Engineer: An arginine stands out on this target, a HEPN domain-containing protein from Bacillota, with another right beside it in a mostly helical site. We start with a 68-residue minibinder.

Target: MPTIDELKYLSERRLEAANILSDNNIHDIAYHDSGYIIELGLKAVICKQLEETHYPEHESQYRTHHFDSLVSHAGLSKELAKKKARDRDFMKNWSIATKWSVALRYKPIGKDEESISTSFLNAVKSDRGGVLPWIKSHW

Starting binder: GEEFFRKFGFDPKLAKRAIEALYKAAKDKKTFRELLKEVVETFYEMSGGREKPSDEEIEKFADEFEKQ

A model of the two together, with the target as the first chain:
């Protein structure tokens, strides 16, 4: 079971993999991989908030893939609302990122896979209101 | 090589493209193996969670892949 530091490391390793896959036009894999960047990053904050060494997967409320639920478990709901209100780029990127739900994650991307995948990855990593930089500010 | 993909239900063409891209981009063998583990996790999720390769099986695949 991963520690806080391992969760952070895995999030960043997933980002590296997603970038390589996207650069090589392997967009369906890059897209599916990209959502784990956010999930793992938020799980690190949750472990920190709970003062737990390992993620509490035995409890059903912590087995969710919904990023709003993970943010709530991380104690960041008010911070999320403030960030969305004050940073228009972040609000847009968060909206894009939350479309990566469990149901959508398992569906074929279809003919727009490059556009959907690259837009999602940019929403995650962007220096201008990216979701991962915001998560990292709470690590 | 391809026997690993068949055993775990990975699309052989897609998996080969992804792994070759990781190998070319990785700065060293350690980084390649770390990236390989992450992408194998993605393939496992895409397969519906049939059977997940062990770390040992992934390392053996990497050993064989690197000999090419």
């Amino acid at each position: 079971m991963p520690t806080i530091d391992e969760l952070k490391y895995l999030s960043e390793r997933r980002l590296e993999a997603a970038n390589i896959l996207s650069d090589n036009n392997i967009h369906d894999i890059a897209y599916h991989d990209s959502g784990y960047i956010i999930e793992l990053g938020l799980k690190a904050v949750i472990c920190k908030q709970l003062e737990e060494t390992h993620y509490p997967e035995h409890e059903s409320q912590y087995r969710t893939h919904h990023f709003d639920s993970l943010v709530s478990h991380a104690g960041l709901s008010k911070e999320l609302a403030k960030k969305k209100a004050r940073d228009r780029d972040f609000m847009k990127n968060w909206s894009i990122a939350t479309k990566w739900s469990v149901a959508l994650r398992y569906k074929p991307i279809g003919k727009d896979e490059e556009s959907i995948s690259t837009s999602f990855l940019n929403a995650v990593k962007s220096d201008r209101g990216g979701v991962l930089p915001w998560i990292k500010s709470h690590w | 090589g391809e026997e690993f993909f068949r055993k775990f239900g990975f699309d052989p063409k897609l998996a080969k493209r992804a792994i070759e891209a990781l190998y070319k981009a990785a700065k060293d063998k350690k980084t390649f193996r770390e990236l390989l583990k992450e992408v194998v996790e993605t393939f496992y999720e895409m397969s519906g969670g049939r059977e997940k390769p062990s770390d040992e099986e992934i390392e053996k695949f990497a050993d064989e892949f690197e000999k090419q």

How do they meet?

Analyst: The binder's third helix runs past the target's Arg13 and Arg14, while its second lies against the target's Ile20, Ile26 and Ile29. All structures and binding outcomes here come from computation, not measurement. Each mutant is made from, and compared with, the best design so far, called the template.

Engineer: Would L14F/A21I help or hurt the interaction?

Analyst: Hurt badly, by prediction. The binder's Leu14 rests on the target's Ile29, and its Ala21 on the target's Asn24. With both enlarged, no reliable pose emerges, so crowding is only a guess.

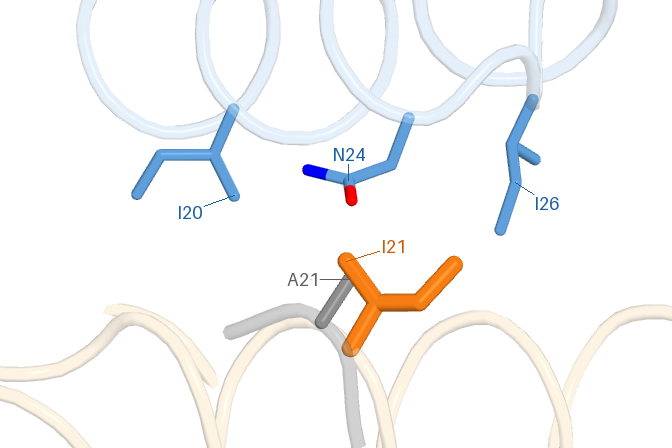
A21I beside the target's Ile20, Asn24 and Ile26, with the old side chain gray, the new orange and target residues blue. Only one of the repeated predictions is pictured each time, with dashes for its possible hydrogen bonds; the text goes by what most predictions agree on, which may be fewer bonds.

Engineer: Predict the consequence of L22F/E34Y for target engagement.

Analyst: Probably weaker engagement. Phenylalanine extends position 22's packing from the target's Ile20 to Ala17 and Leu21. But tyrosine gives up the glutamate's hydrogen bond to the target's Tyr9 and salt bridge with Arg13, which may outweigh that.

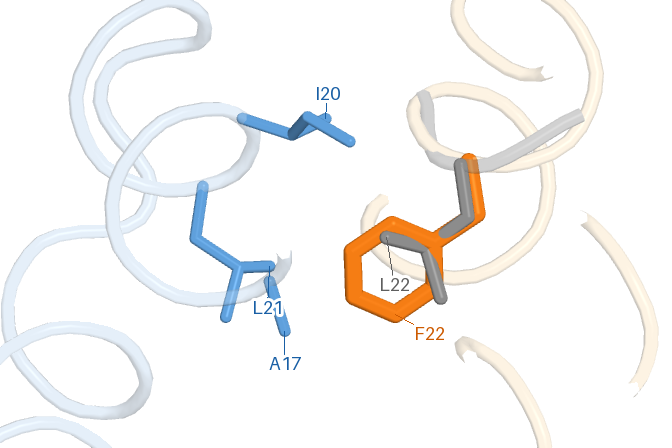
L22F with the target's Ala17, Ile20 and Leu21.

Engineer: If the binder carried E34K/E41D, would binding get stronger?

Analyst: No, it is predicted to weaken. Lysine puts positive charge beside the target's Arg13, replacing a salt bridge, and the shorter aspartate hardly reaches the target's Arg14, where glutamate packs.

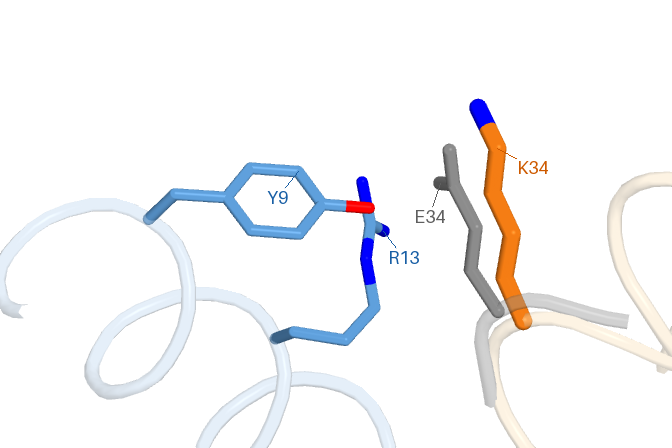
E34K with the target's Tyr9 and Arg13.

Engineer: How would you characterise the impact of E38D/E45D on the bound state?

Analyst: It is stabilised in the model, and this mutant becomes the template. The binder's Glu38 forms a salt bridge with the target's Arg14; Asp38 bridges to Arg13 as well and adds a backbone hydrogen bond to Arg14. The binder's Asp45 keeps the hydrogen bond to the target's Tyr36, and its Glu41 now pairs with Arg14. The shorter acid at 38 seems to fit the arginines better, though the edits come together.

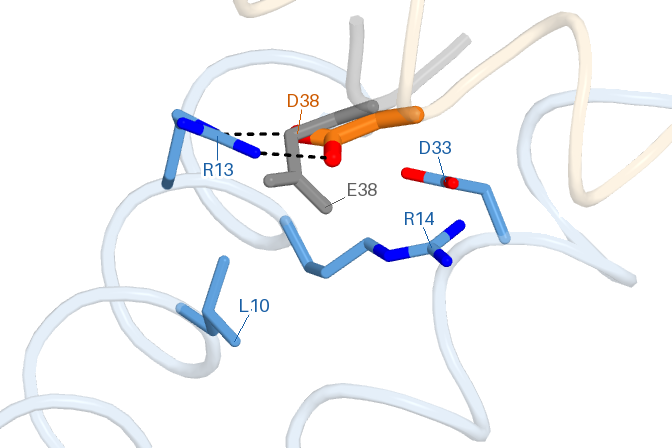
E38D with the target's Leu10, Arg13, Arg14 and Asp33.

Engineer: What's the effect of E34R/E41M?

Analyst: Negative, as predicted. The new arginine keeps the hydrogen bond to the target's Tyr9 but meets Arg13 with like charge. Uncharged methionine forfeits the salt bridge to the target's Arg14.

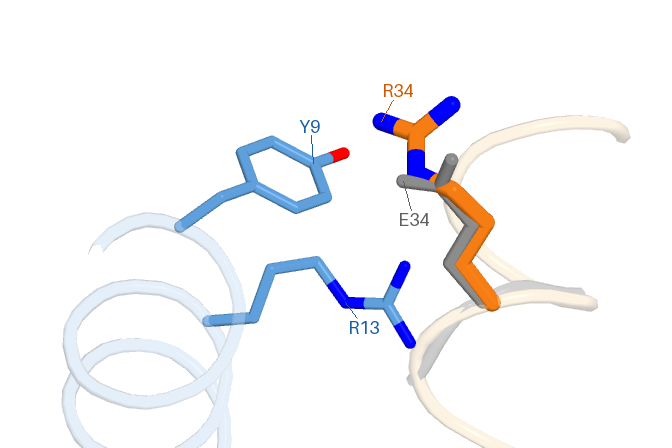
E34R with the target's Tyr9 and Arg13.

Engineer: Would E34R alone help or hurt?

Analyst: It is expected to hurt. The hydrogen bond and packing survive, so swapping attraction to the target's Arg13 for repulsion is the likely cause.

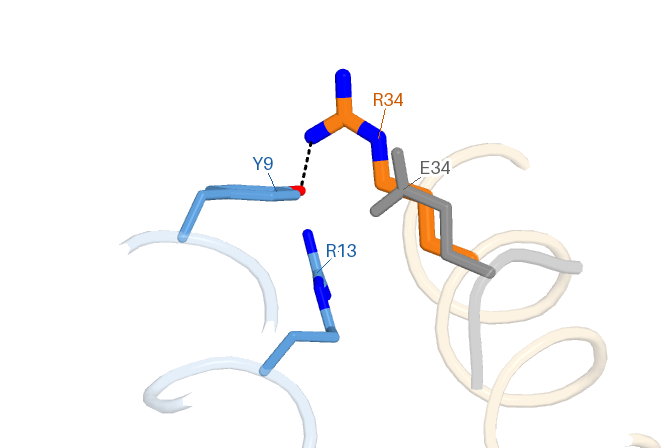
E34R as a single edit, beside the target's Tyr9 and Arg13.

Engineer: Predict the consequence of P12V/K37R/F43L.

Analyst: Probably stronger engagement, so all three enter the template. Binder positions 12 and 37 have no lasting target contact before or after, and leucine lies against the target's Ile29 as phenylalanine does. The contacts don't explain the gain.

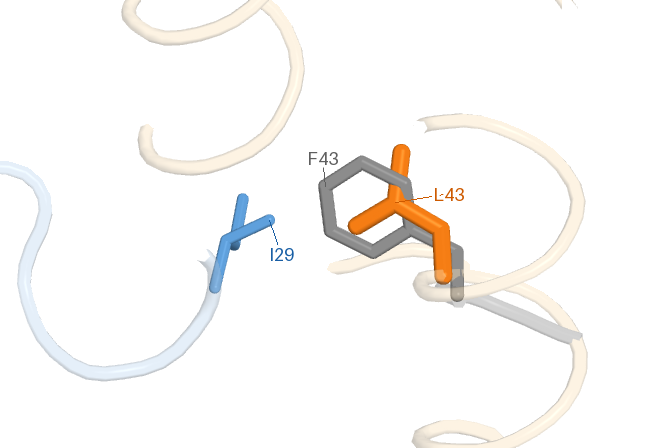
F43L with the target's Ile29.

Engineer: If the binder carried T31K, would binding get stronger?

Analyst: Yes, the model says so, and the template gains this edit. Threonine only grazes the target's Glu16, whereas lysine is long enough to pack against it and form a salt bridge.

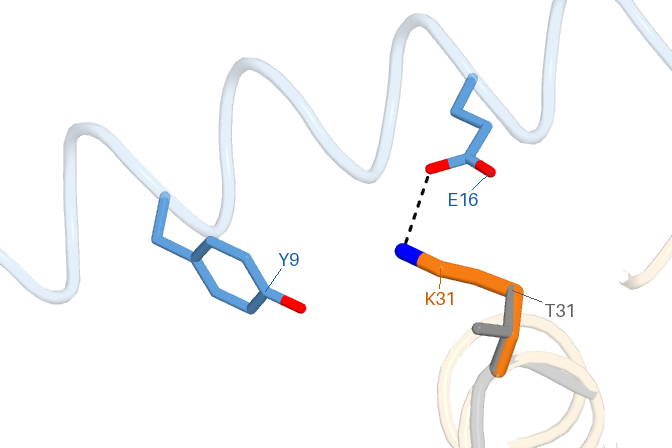
T31K with the target's Tyr9 and Glu16.

Engineer: How would D38Y affect the bound state?

Analyst: It is strongly destabilised in the prediction. Tyrosine packs against the target's Leu10, Arg13 and Arg14, but the aspartate's salt bridges vanish, as does the one from the binder's Glu34 to Arg13. Packing apparently cannot replace charge here.

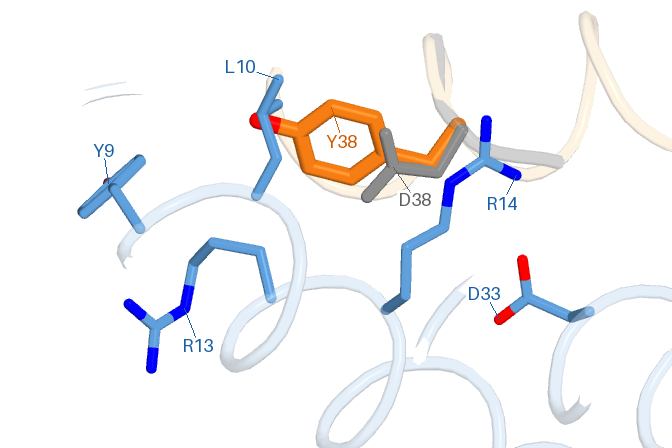
D38Y with the target's Tyr9, Leu10, Arg13, Arg14 and Asp33.

Engineer: What's the effect of E34K/M46P?

Analyst: Negative, with a large predicted loss. Lysine again brings like charge to the target's Arg13. Methionine covers the target's Asp28, Ile29 and His32, while proline touches Tyr106 instead and may distort the binder's helix.

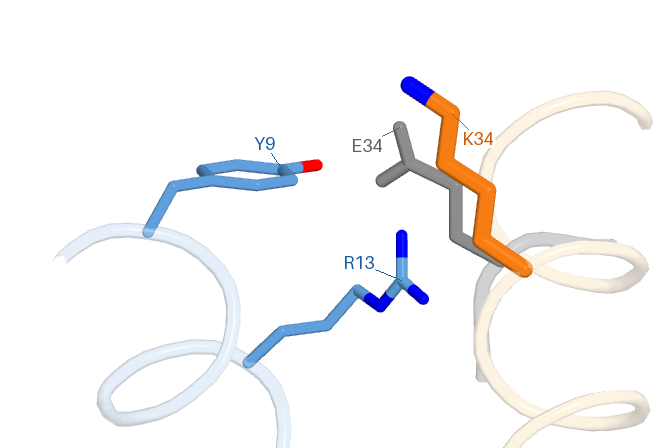
E34K beside the target's Tyr9 and Arg13.

Engineer: Would R17H/A18Q/A25D help or hurt?

Analyst: Hurt considerably, in the model. Histidine loses the arginine's hydrogen bonds to the target's backbone at Asn24 and Asn25. Glutamine spreads from the target's Ile26 onto Leu21 and Ile29, and aspartate stays against Ile20 while hydrogen-bonding to Asn24. Putting polar groups on that hydrophobic patch may be costly.

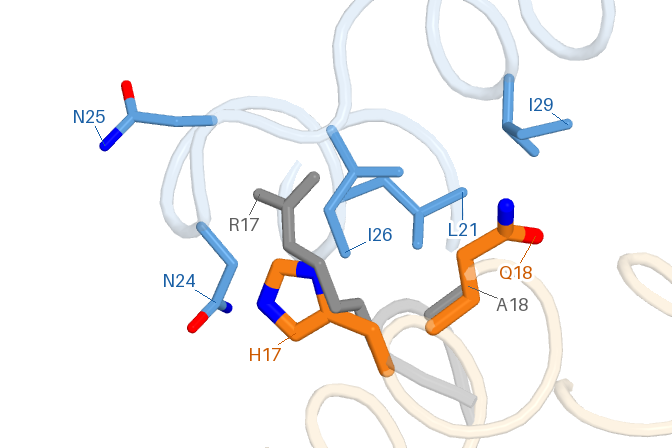
A18Q and R17H with the target's Leu21, Asn24, Asn25, Ile26 and Ile29.

Engineer: What do you predict for R17D/A25Y/K31E?

Analyst: Probably weaker engagement. Aspartate also drops those backbone hydrogen bonds, and glutamate faces the target's Glu16 with like charge where lysine pairs with it. Tyrosine adds packing on the target's Asn24, seemingly too little to compensate.

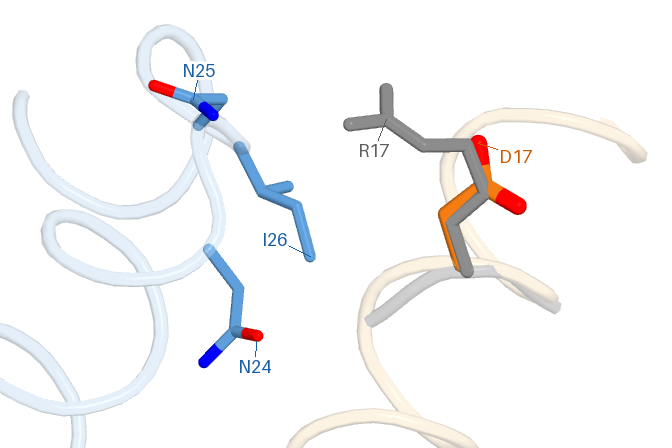
R17D with the target's Asn24, Asn25 and Ile26.

Engineer: With R17Q/E34N/L35F, would binding get stronger?

Analyst: No, predicted binding stays about the same, and the template stands. Glutamine loses the backbone hydrogen bonds, and asparagine trades the salt bridge with the target's Arg13 for a hydrogen bond. Phenylalanine widens leucine's packing on the target's Glu16 and Ala17 to include Arg13 and Ile20, perhaps offsetting those losses.

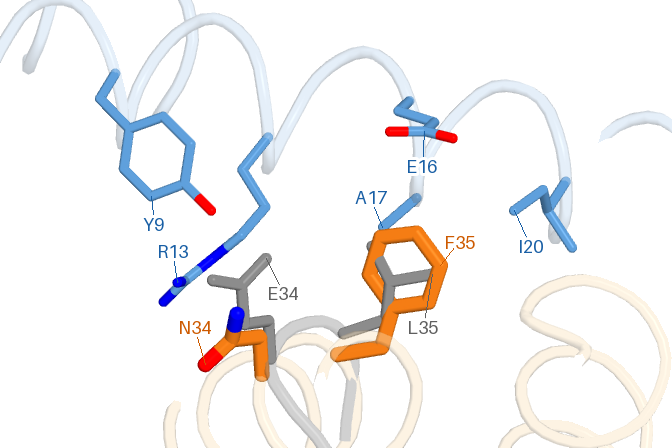
L35F and E34N with the target's Tyr9, Arg13, Glu16, Ala17 and Ile20.

Engineer: How would you characterise the bound state with R17K/L22Q/L43Y?

Analyst: Severely destabilised, by prediction. The template's residues here touch the target's Ile26, Ile20 and Ile29, respectively. Added polarity at 22 and 43 may suit isoleucines poorly, but there is no trustworthy pose to check.

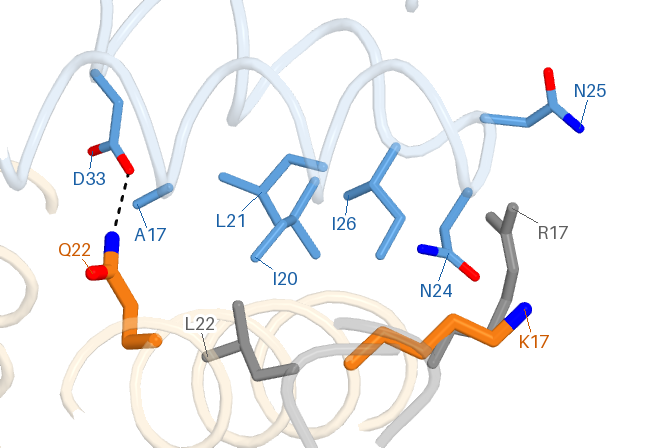
R17K and L22Q with the target's Ala17, Ile20, Leu21, Asn24, Asn25, Ile26 and Asp33.

Engineer: And the effect of L35M/V39P?

Analyst: Negative, sharply so in the model. Methionine keeps leucine's contacts and adds the target's Ile20. Position 39 only brushes the target either way, but proline lacks the backbone hydrogen a helix needs, so I suspect disruption of the binder's third helix.

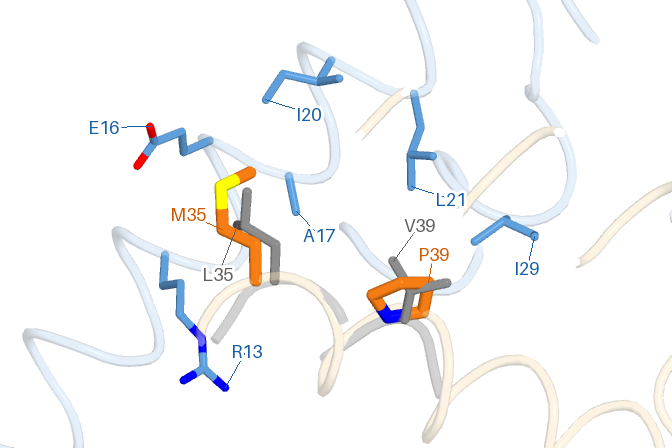
L35M and V39P with the target's Arg13, Glu16, Ala17, Ile20, Leu21 and Ile29.

Engineer: Would L22Y/E41H help or hurt?

Analyst: The prediction is that it hurts a lot. Tyrosine reaches beyond the target's Ile20 to Ala17 and Leu21. Histidine touches the target's Tyr36 but has a hydrogen bond to Arg14 in place of a salt bridge. The binder's Ala18 and Leu35 also lose packing, hinting that the added bulk shifts the fit.

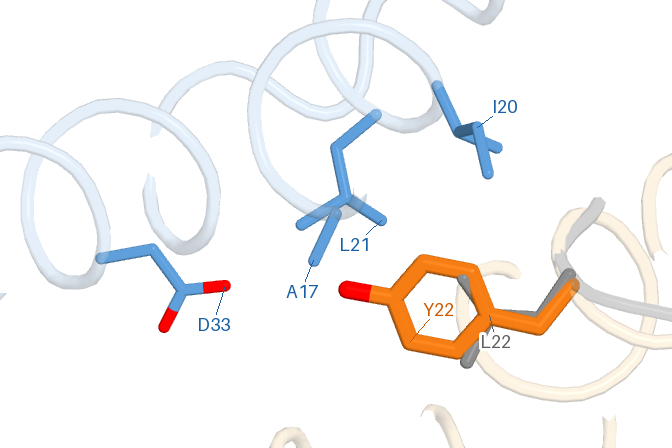
L22Y with the target's Ala17, Ile20, Leu21 and Asp33.

Engineer: Predict the consequence of K31R/E34P/L43F.

Analyst: Probably much weaker engagement. Arginine keeps the salt bridge to the target's Glu16 without lysine's packing, and phenylalanine still meets Ile29. Proline is the main suspect, since it removes the bonds to the target's Tyr9 and Arg13 and sits within a helix.

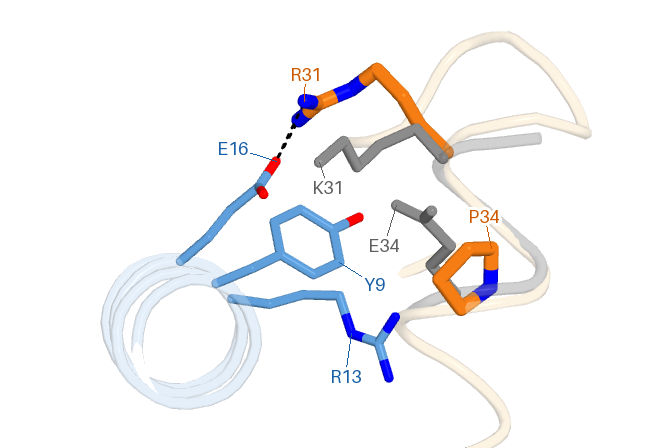
E34P and K31R with the target's Tyr9, Arg13 and Glu16.

Engineer: If the binder carried A18E, would binding get stronger?

Analyst: No, predicted binding is far weaker. Alanine sits against the target's Ile26. With glutamate the binder adopts a different pose, in which the acid pairs with the target's Arg14 but lies near Asp33. The original spot probably cannot accommodate a larger, charged group.

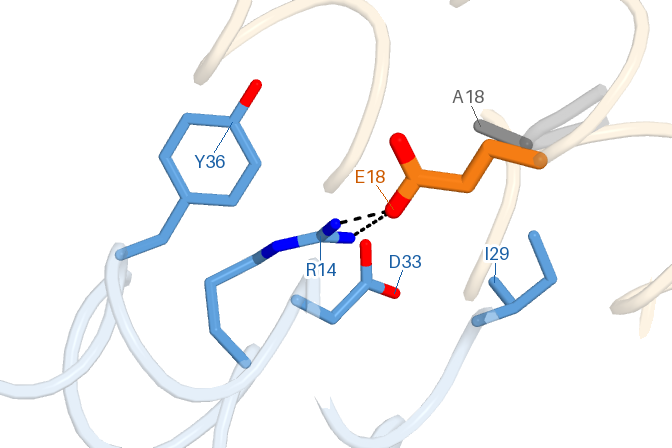
A18E with the target's Arg14, Ile29, Asp33 and Tyr36, the old binder overlaid on the new pose.

Engineer: How would you characterise the impact of D45E?

Analyst: The modelled bound state is about as stable, so aspartate stays. Glutamate loses the hydrogen bond to the target's Tyr36 but keeps the salt bridge that aspartate makes with Arg105 in this template. That hints that position 38 drives the earlier E38D/E45D gain.

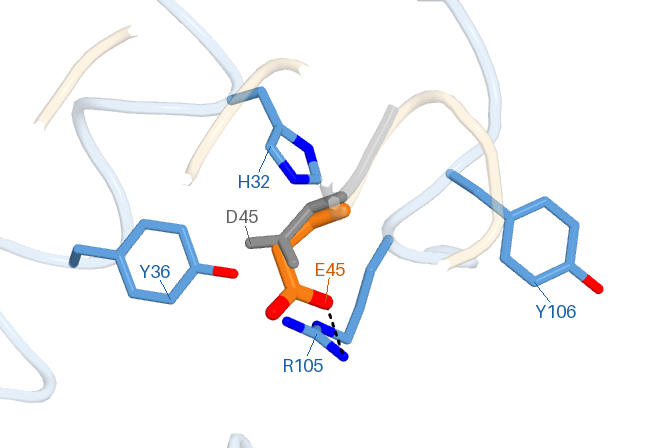
D45E with the target's His32, Tyr36, Arg105 and Tyr106.

Engineer: Which design is best overall?

Analyst: The one carrying P12V/T31K/K37R/E38D/F43L/E45D, with a confidently modelled interface and predicted binding far better than at the start.

Final binder: GEEFFRKFGFDVKLAKRAIEALYKAAKDKKKFRELLRDVVETLYDMSGGREKPSDEEIEKFADEFEKQ

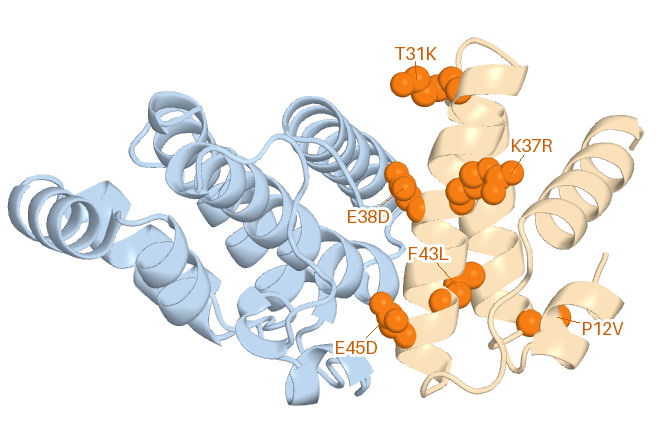
The final complex, target pale blue and binder pale orange, with side chains that differ from the start as orange spheres.

Engineer: So what does this target want from a binder?

Analyst: The predictions favor matched charges along the binder's third helix: Glu34, Asp38 and Glu41 facing the target's Arg13 and Arg14, either acid at 45 for its Arg105, and Lys31 for its Glu16. The binder's Thr42, never varied, hydrogen-bonds to the target's Arg14 and Asp33.

They also favor modest nonpolar side chains around the target's isoleucines, supplied by the binder's Leu14, Ala18, Leu22, Ala25, Leu43 and Met46. The binder's Arg17 reaches the target's backbone and its Leu35 covers the target's Ala17, though both can change in one combination with little predicted cost.

The clearest things to avoid are positive charge at binder position 34, an aromatic replacing the acid at 38, and glutamate at 18. Prolines in the third helix and bulkier or polar residues at 22 also look unfavorable, although that evidence comes only from combined edits.